The target was an Asp23/Gls24 family envelope stress response protein from Actinomycetota.

Target sequence: MERGHHVLAATEFGNVSVSEAAIAQIVRHSAAESYGVVALVGQGIWSRFRSGKKGVEVEWRDDGLAIELSVVVERGLKLAEVATAVRARVLYELERMTGLPIAALEVHIDKVRGR

Starting nanobody, numbered sequentially along its chain: EVQLVESGGGLVQPGGSLRLSCAASGFTFEDYAMSWVRQAPGKGLEWIGRIYLTGTTLYNPSLKSLVTISRDNSKNTLYLQMNSLRAEDTATYYCATGSGSVGGPGHDYWGQGTTVTVSS

Modelled complex:
Amino acid sequence: MERGHHVLAATEFGNVSVSEAAIAQIVRHSAAESYGVVALVGQGIWSRFRSGKKGVEVEWRDDGLAIELSVVVERGLKLAEVATAVRARVLYELERMTGLPIAALEVHIDKVRGR
Amino acid sequence: EVQLVESGGGLVQPGGSLRLSCAASGFTFEDYAMSWVRQAPGKGLEWIGRIYLTGTTLYNPSLKSLVTISRDNSKNTLYLQMNSLRAEDTATYYCATGSGSVGGPGHDYWGQGTTVTVSS
């Protein structure tokens, strides 16, 4: 298996695969559409210490995908409820679009901001 | 305006434990995720971990079993608990804010650092 790609299924006609970039894009779009999310964490000094791109880090583990997601949330909302809703939406979209087992999905709120 | 002041550093023997504090002022502390970073003599910066608004944390995998980050929003204080210290943990320890968020001005603010020396 090449770095950055994972085979979803092997068939008699060839492999079906998905890239880490495609996974990250599904996560980013799903999170951006979630109520209360006003931005994803961008490229800042902290991005030099982490491999994640625009607030999403994807890792393949033996028991499935492990995903770390960092978002900026609208001021005045209940943060735990936003995090739960974002997690639920992202999990739904990932299952619907890929069918991959998700070993972990952590939603982190990096800061609050007005729109 | 923005100030981050680390404290609690000092000389400690191998195997010991130490808790560092970071007192924050000049901004709404509870609205920002906070990080710990360290720099050993002659080395580059090494991140330790980050604590987010909901209390969740992300750690450098190589340090995960040795450190715990916590915060007290009522005291505007960030903490780093370190256990089982080794000579290689000798470093200046910094707390930091900011992330360079997309769509807005991102500013990373750093403290002056507190020095931890692990020596037998």

All structures and outcomes here were computed by structure prediction, and none was measured.

The first design swapped D to S at position 31, Y to F at positions 32 and 52, and S to F at position 99. Against the starting nanobody, it was predicted to lose on binding. The binder's D31 had formed a salt bridge with target R75, Y32 had rested on target K111, and Y52 and S99 had both contacted target D110. The variant could not be placed reliably, and no single swap could be blamed.

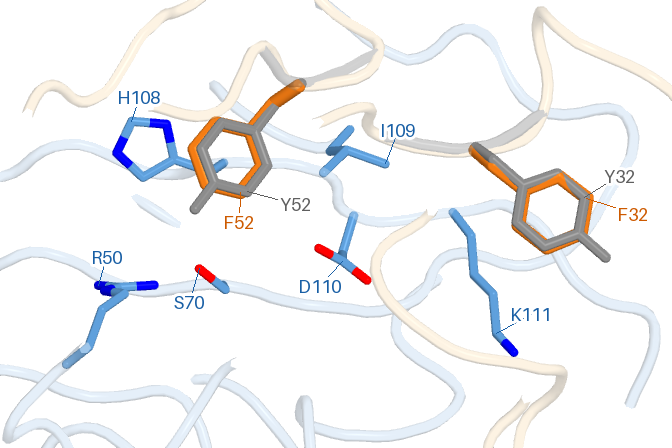
Y to F at positions 32 and 52, overlaid on the earlier pose near target H108 to K111, with old side chains gray, new ones orange and target residues blue. In every panel, a dashed line is a polar contact in that particular model; the text follows the consensus of the predictions, so the two can differ.

Swapping L to S at position 58, in CDR2, was a predicted improvement. Leucine had lain against target E68, whereas serine hydrogen-bonded to it. A small hydroxyl group probably suited that carboxylate better than a hydrocarbon did. The swap was kept, although the binder's D108 lost its contacts with target I45 in this model.

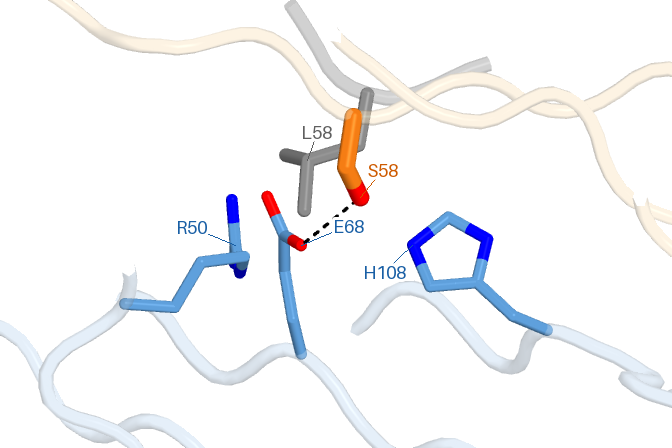
L to S at position 58, with target R50, E68 and H108.

The next design swapped D to F at position 31, Y to F at 52, S to T at 101 and G to D at 104. The short version: better predicted binding. F31 gave up the salt bridge but lay against target R75 and V112, keeping its backbone hydrogen bond to V112. F52 covered target H108 to D110 as tyrosine had. T101 reached target A39, where serine had only grazed Q43 and G44, and position 104 made no stable contact either way. The binder's G100 also gained a backbone hydrogen bond with target G42. All four swaps were carried forward, their separate contributions unknown.

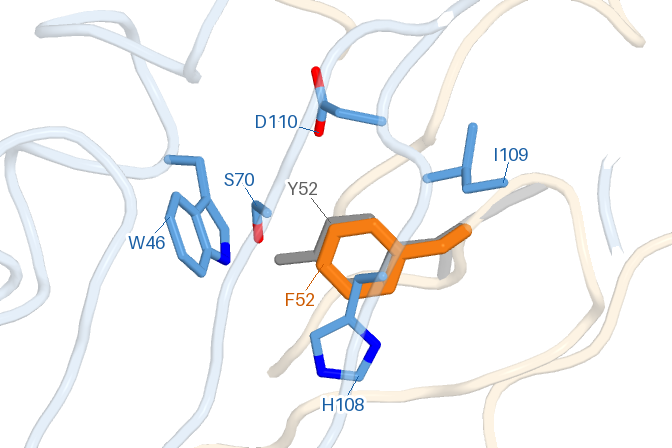
Y to F at position 52, with target W46, S70 and H108 to D110.

Against the best design so far, A to R at position 33 was predicted to lose heavily. This CDR1 alanine had sat against target D110, their backbones hydrogen-bonded. Arginine gave no dependable pose. Its charge might seem a match for D110, but there was probably too little room for it.

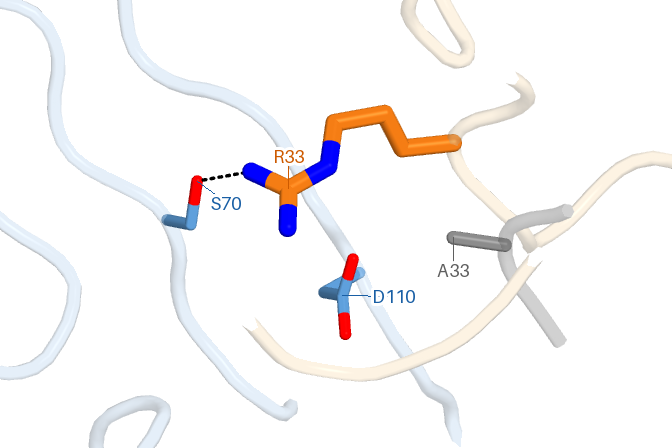
A to R at position 33, with target S70 and D110.

Swapping F to I at position 31 was a large predicted setback. Phenylalanine had covered target R75 and V112, and with isoleucine the modelled complex became uncertain. A flat ring can lie along an arginine and an aspartate can pair with it, while a branched aliphatic chain may have done neither job.

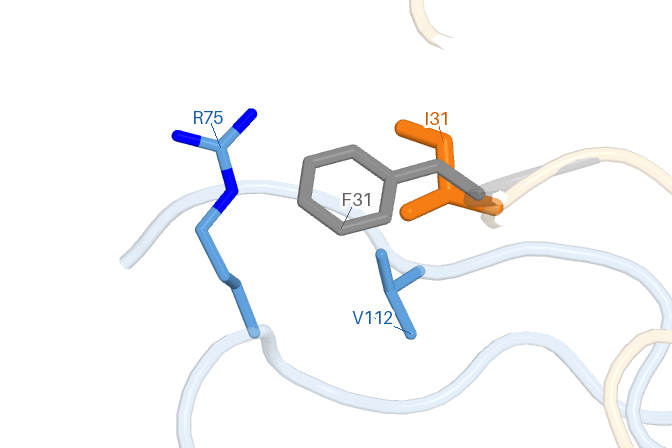
F to I at position 31, overlaid on the earlier pose beside target R75 and V112.

The short version for D to A at position 108, in CDR3: better predicted binding. In the best design so far, aspartate had touched target I45 and hydrogen-bonded to its backbone. Alanine lost that bond but nestled against both I45 and W46, suggesting that this hydrophobic patch preferred a small, uncharged neighbor. The swap was kept.

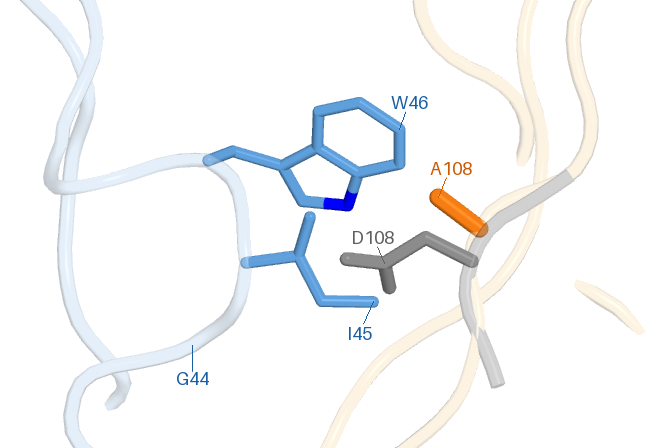
D to A at position 108, with target G44, I45 and W46.

Against this new best design, T to W at position 101 was predicted to lose by a wide margin. Threonine had rested on target A39 and L40, while tryptophan reached V41, V72 and K111 instead. The binder's D104 gained a salt bridge with target K111, but its S99 lost its hydrogen bonds to that lysine. The large ring seemed to disturb more useful contacts than it added.

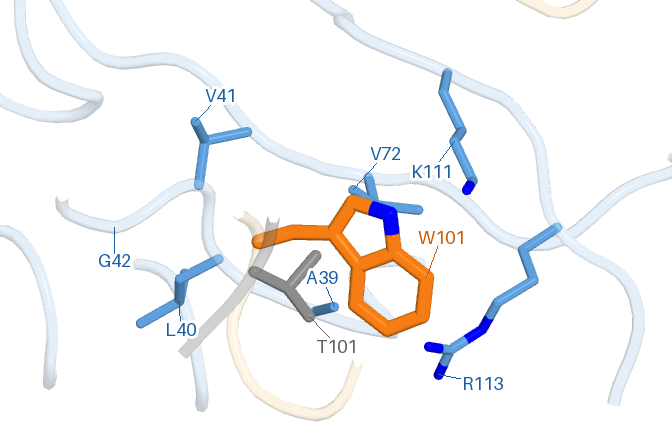
T to W at position 101, with target A39 to G42, V72 and K111.

Swapping R to F at position 50, in CDR2, was a major predicted setback. The binder's arginine had formed a salt bridge with target D110, which phenylalanine could not supply. No reliable pose emerged, plausibly because the aspartate had lost its charged partner.

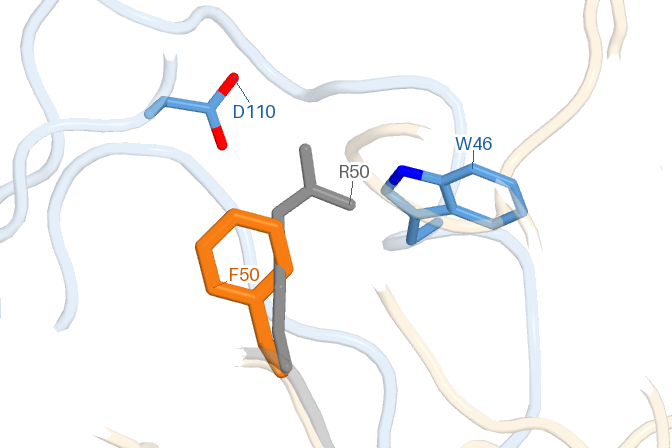
R to F at binder position 50, overlaid on the earlier pose near target W46 and D110.

Another design swapped Y to R at position 32, R to K at 50, T to S at 57 and H to Y at 107. In short: much worse predicted binding. The nanobody adopted a different pose. Position 32 left target K111 to pair with E106, and position 50 left target D110 for D62 and D63. Y107 also met target D63, and S57 had no lasting contact. Keeping a positive charge at position 50 did not preserve the pose in this combination, though lysine was never tested alone.

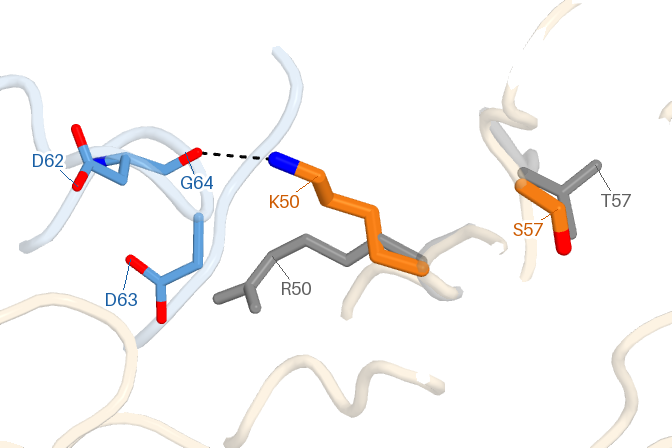
R to K at position 50 and T to S at 57, with the old binder overlaid on the new pose near target D62, D63 and G64.

Against the best design so far, S to G at position 35 was predicted to tie. Both residues only brushed target W46, and the contacts gained and lost elsewhere apparently balanced out. Serine stayed.

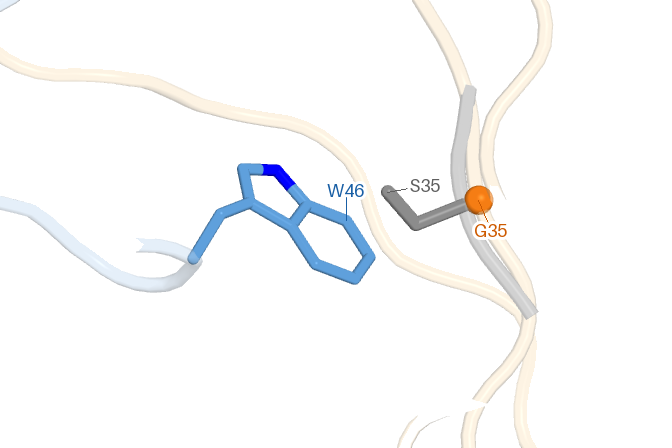
S to G at position 35, with target W46.

Swapping S to N at position 58 was a severe predicted setback. Serine had hydrogen-bonded to target K53 and E68, and asparagine left the pose unresolved. Since serine had also outranked leucine, small size and hydrogen-bond geometry probably mattered more than polarity alone.

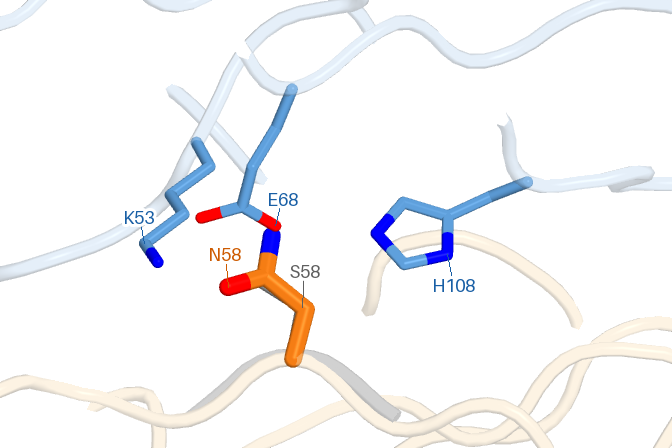
S to N at position 58, overlaid on the earlier pose near target K53, E68 and H108.

The short version for G to L at position 100: far weaker predicted binding. The backbone hydrogen bond with target G42 survived, but both CDR3 neighbors suffered: S99 lost its backbone bond to target K111, and T101 came off target L40. Glycine may have allowed a loop shape that leucine could not adopt comfortably.

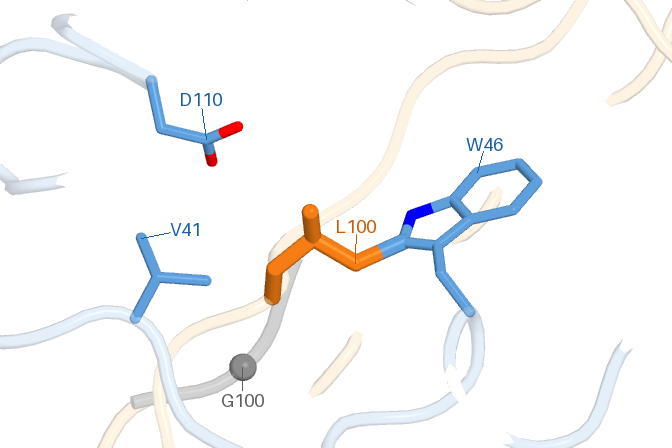
G to L at position 100, with target V41, W46 and D110.

Against the best design so far, Y to E at position 32 came out about even in predicted binding. Glutamate leaned on target K111 just as tyrosine had, without forming a salt bridge. Placing opposite charges side by side brought no evident gain, and tyrosine was retained.

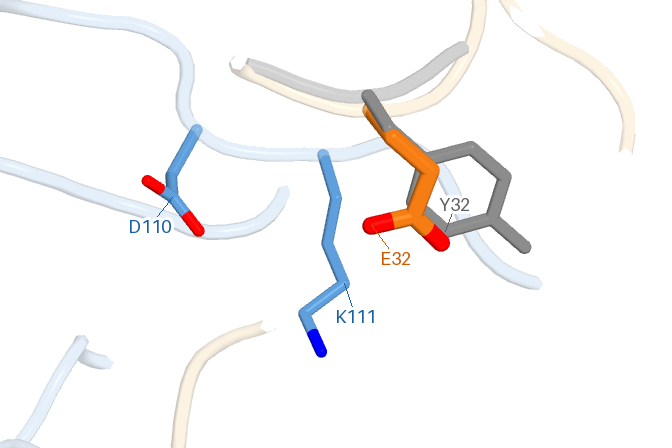
Y to E at position 32, with target D110 and K111.

Swapping R to Y at position 50 was a large predicted setback. As with phenylalanine, the charge that had paired with target D110 was removed and no trustworthy pose remained. A hydroxyl on the ring was apparently no substitute for the salt bridge.

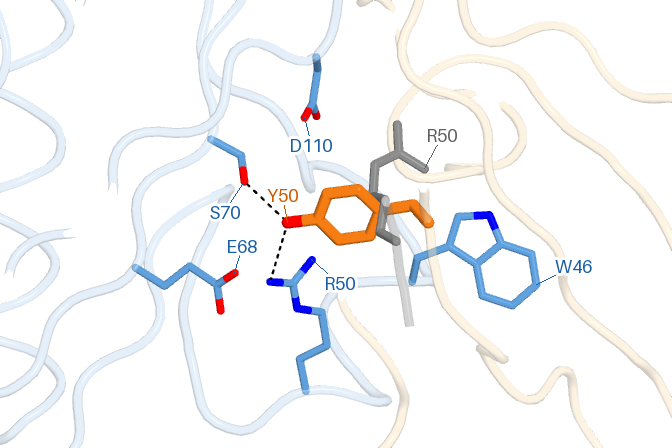
R to Y at binder position 50, with target W46, E68, S70 and D110.

The short version for S to V at position 99: much worse predicted binding. Serine had hydrogen-bonded to target D110 and K111, and the valine variant could not be placed with confidence. Valine's branched, nonpolar side chain probably fitted poorly beside those charges, a reading consistent with the earlier design containing F99.

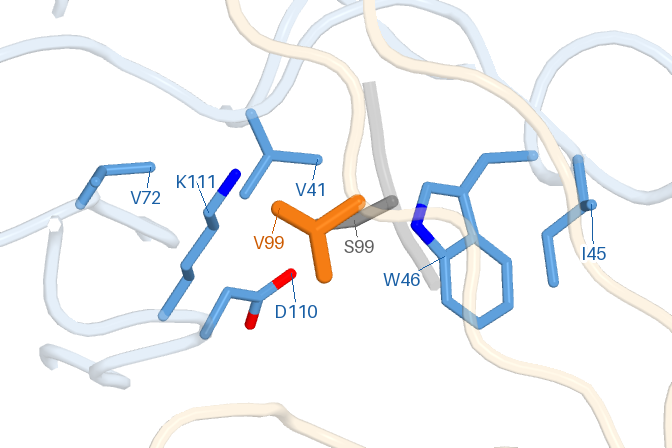
S to V at position 99, with target V41, W46, D110 and K111.

Against the best design so far, A to K at position 33 was predicted to lose badly. Alanine's close fit against target D110 gave way to an uncertain pose. Lysine thus behaved like arginine, again suggesting that a long, charged side chain did not fit where the backbones met.

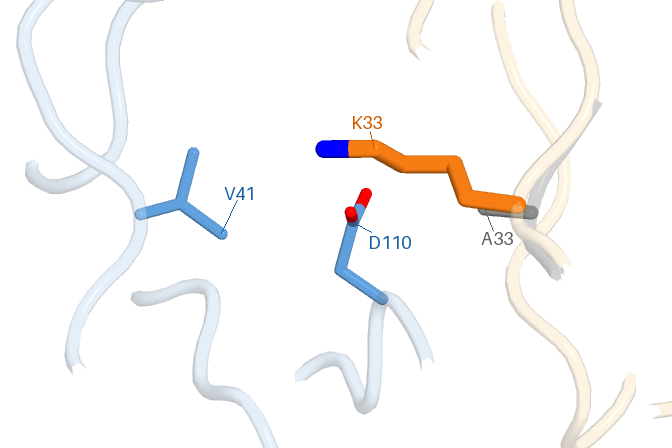
A to K at position 33, overlaid on the earlier pose near target V41 and D110.

Swapping Y to F at position 32, L to Y at 53, Y to G at 59 and G to R at 100 was a major predicted setback. The binder's Y32 had touched target K111, and L53 had fitted against target L79, I109 and K111. Y59 and G100 had made backbone hydrogen bonds to target K53 and G42, respectively. No reliable pose was found. Losing G100 was one plausible cause, given the leucine result there, but the four effects could not be separated.

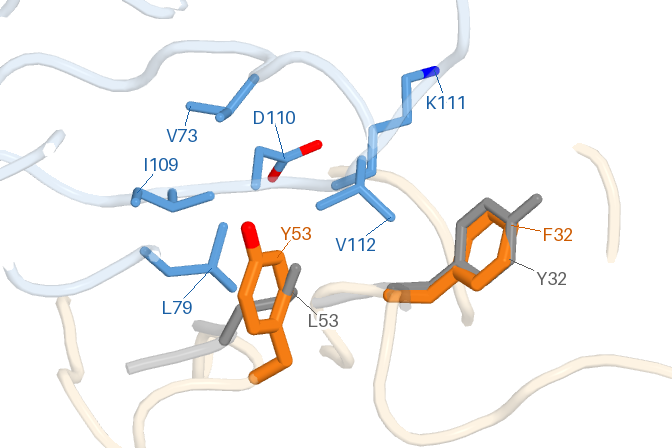
L to Y at position 53 and Y to F at 32, overlaid on the earlier pose near target L79 and I109 to V112.

The best design overall carried D to F at position 31, Y to F at 52, L to S at 58, S to T at 101, G to D at 104 and D to A at 108. Its interface was modelled with confidence, and its predicted binding was far better than that of the start.

Final sequence: EVQLVESGGGLVQPGGSLRLSCAASGFTFEFYAMSWVRQAPGKGLEWIGRIFLTGTTSYNPSLKSLVTISRDNSKNTLYLQMNSLRAEDTATYYCATGSGTVGDPGHAYWGQGTTVTVSS

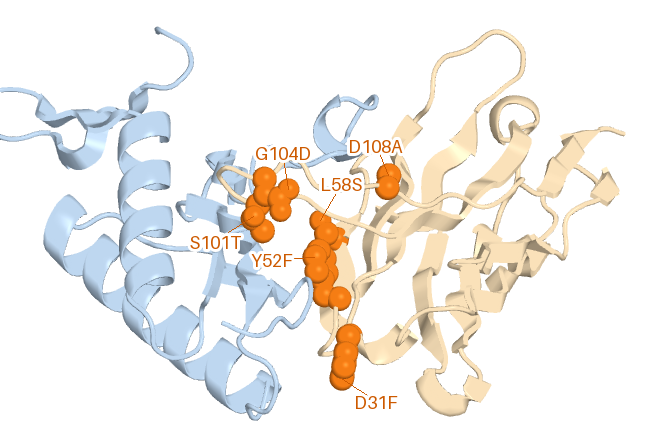
The final complex, with the target pale blue, the binder pale orange and side chains that differ from the start as orange spheres.

The predictions favored a binder built around target D110 and its neighbors: arginine at binder position 50 for the salt bridge, a small alanine at 33 where the backbones paired, and serine at 99 for hydrogen bonds. Around that center, the best design laid F31 on target R75 and V112, F52 along target H108 to D110, and L53 against target L79 and I109.

Farther out, the predictions favored a small hydroxyl at binder position 58 for target K53 and E68, glycine at 100 and a compact residue at 101 along target A39 to G42, and alanine at 108 beside target I45 and W46. The binder's framework residues V37, L45 and W110 added hydrophobic cover for target F49. Binder positions 32 and 35 each tolerated a swap without gain. The changes to avoid, by these predictions, were long cationic side chains at 33, aromatic rings at 50, isoleucine at 31, and added bulk at 58, 99 or 100, along with a large ring at 101.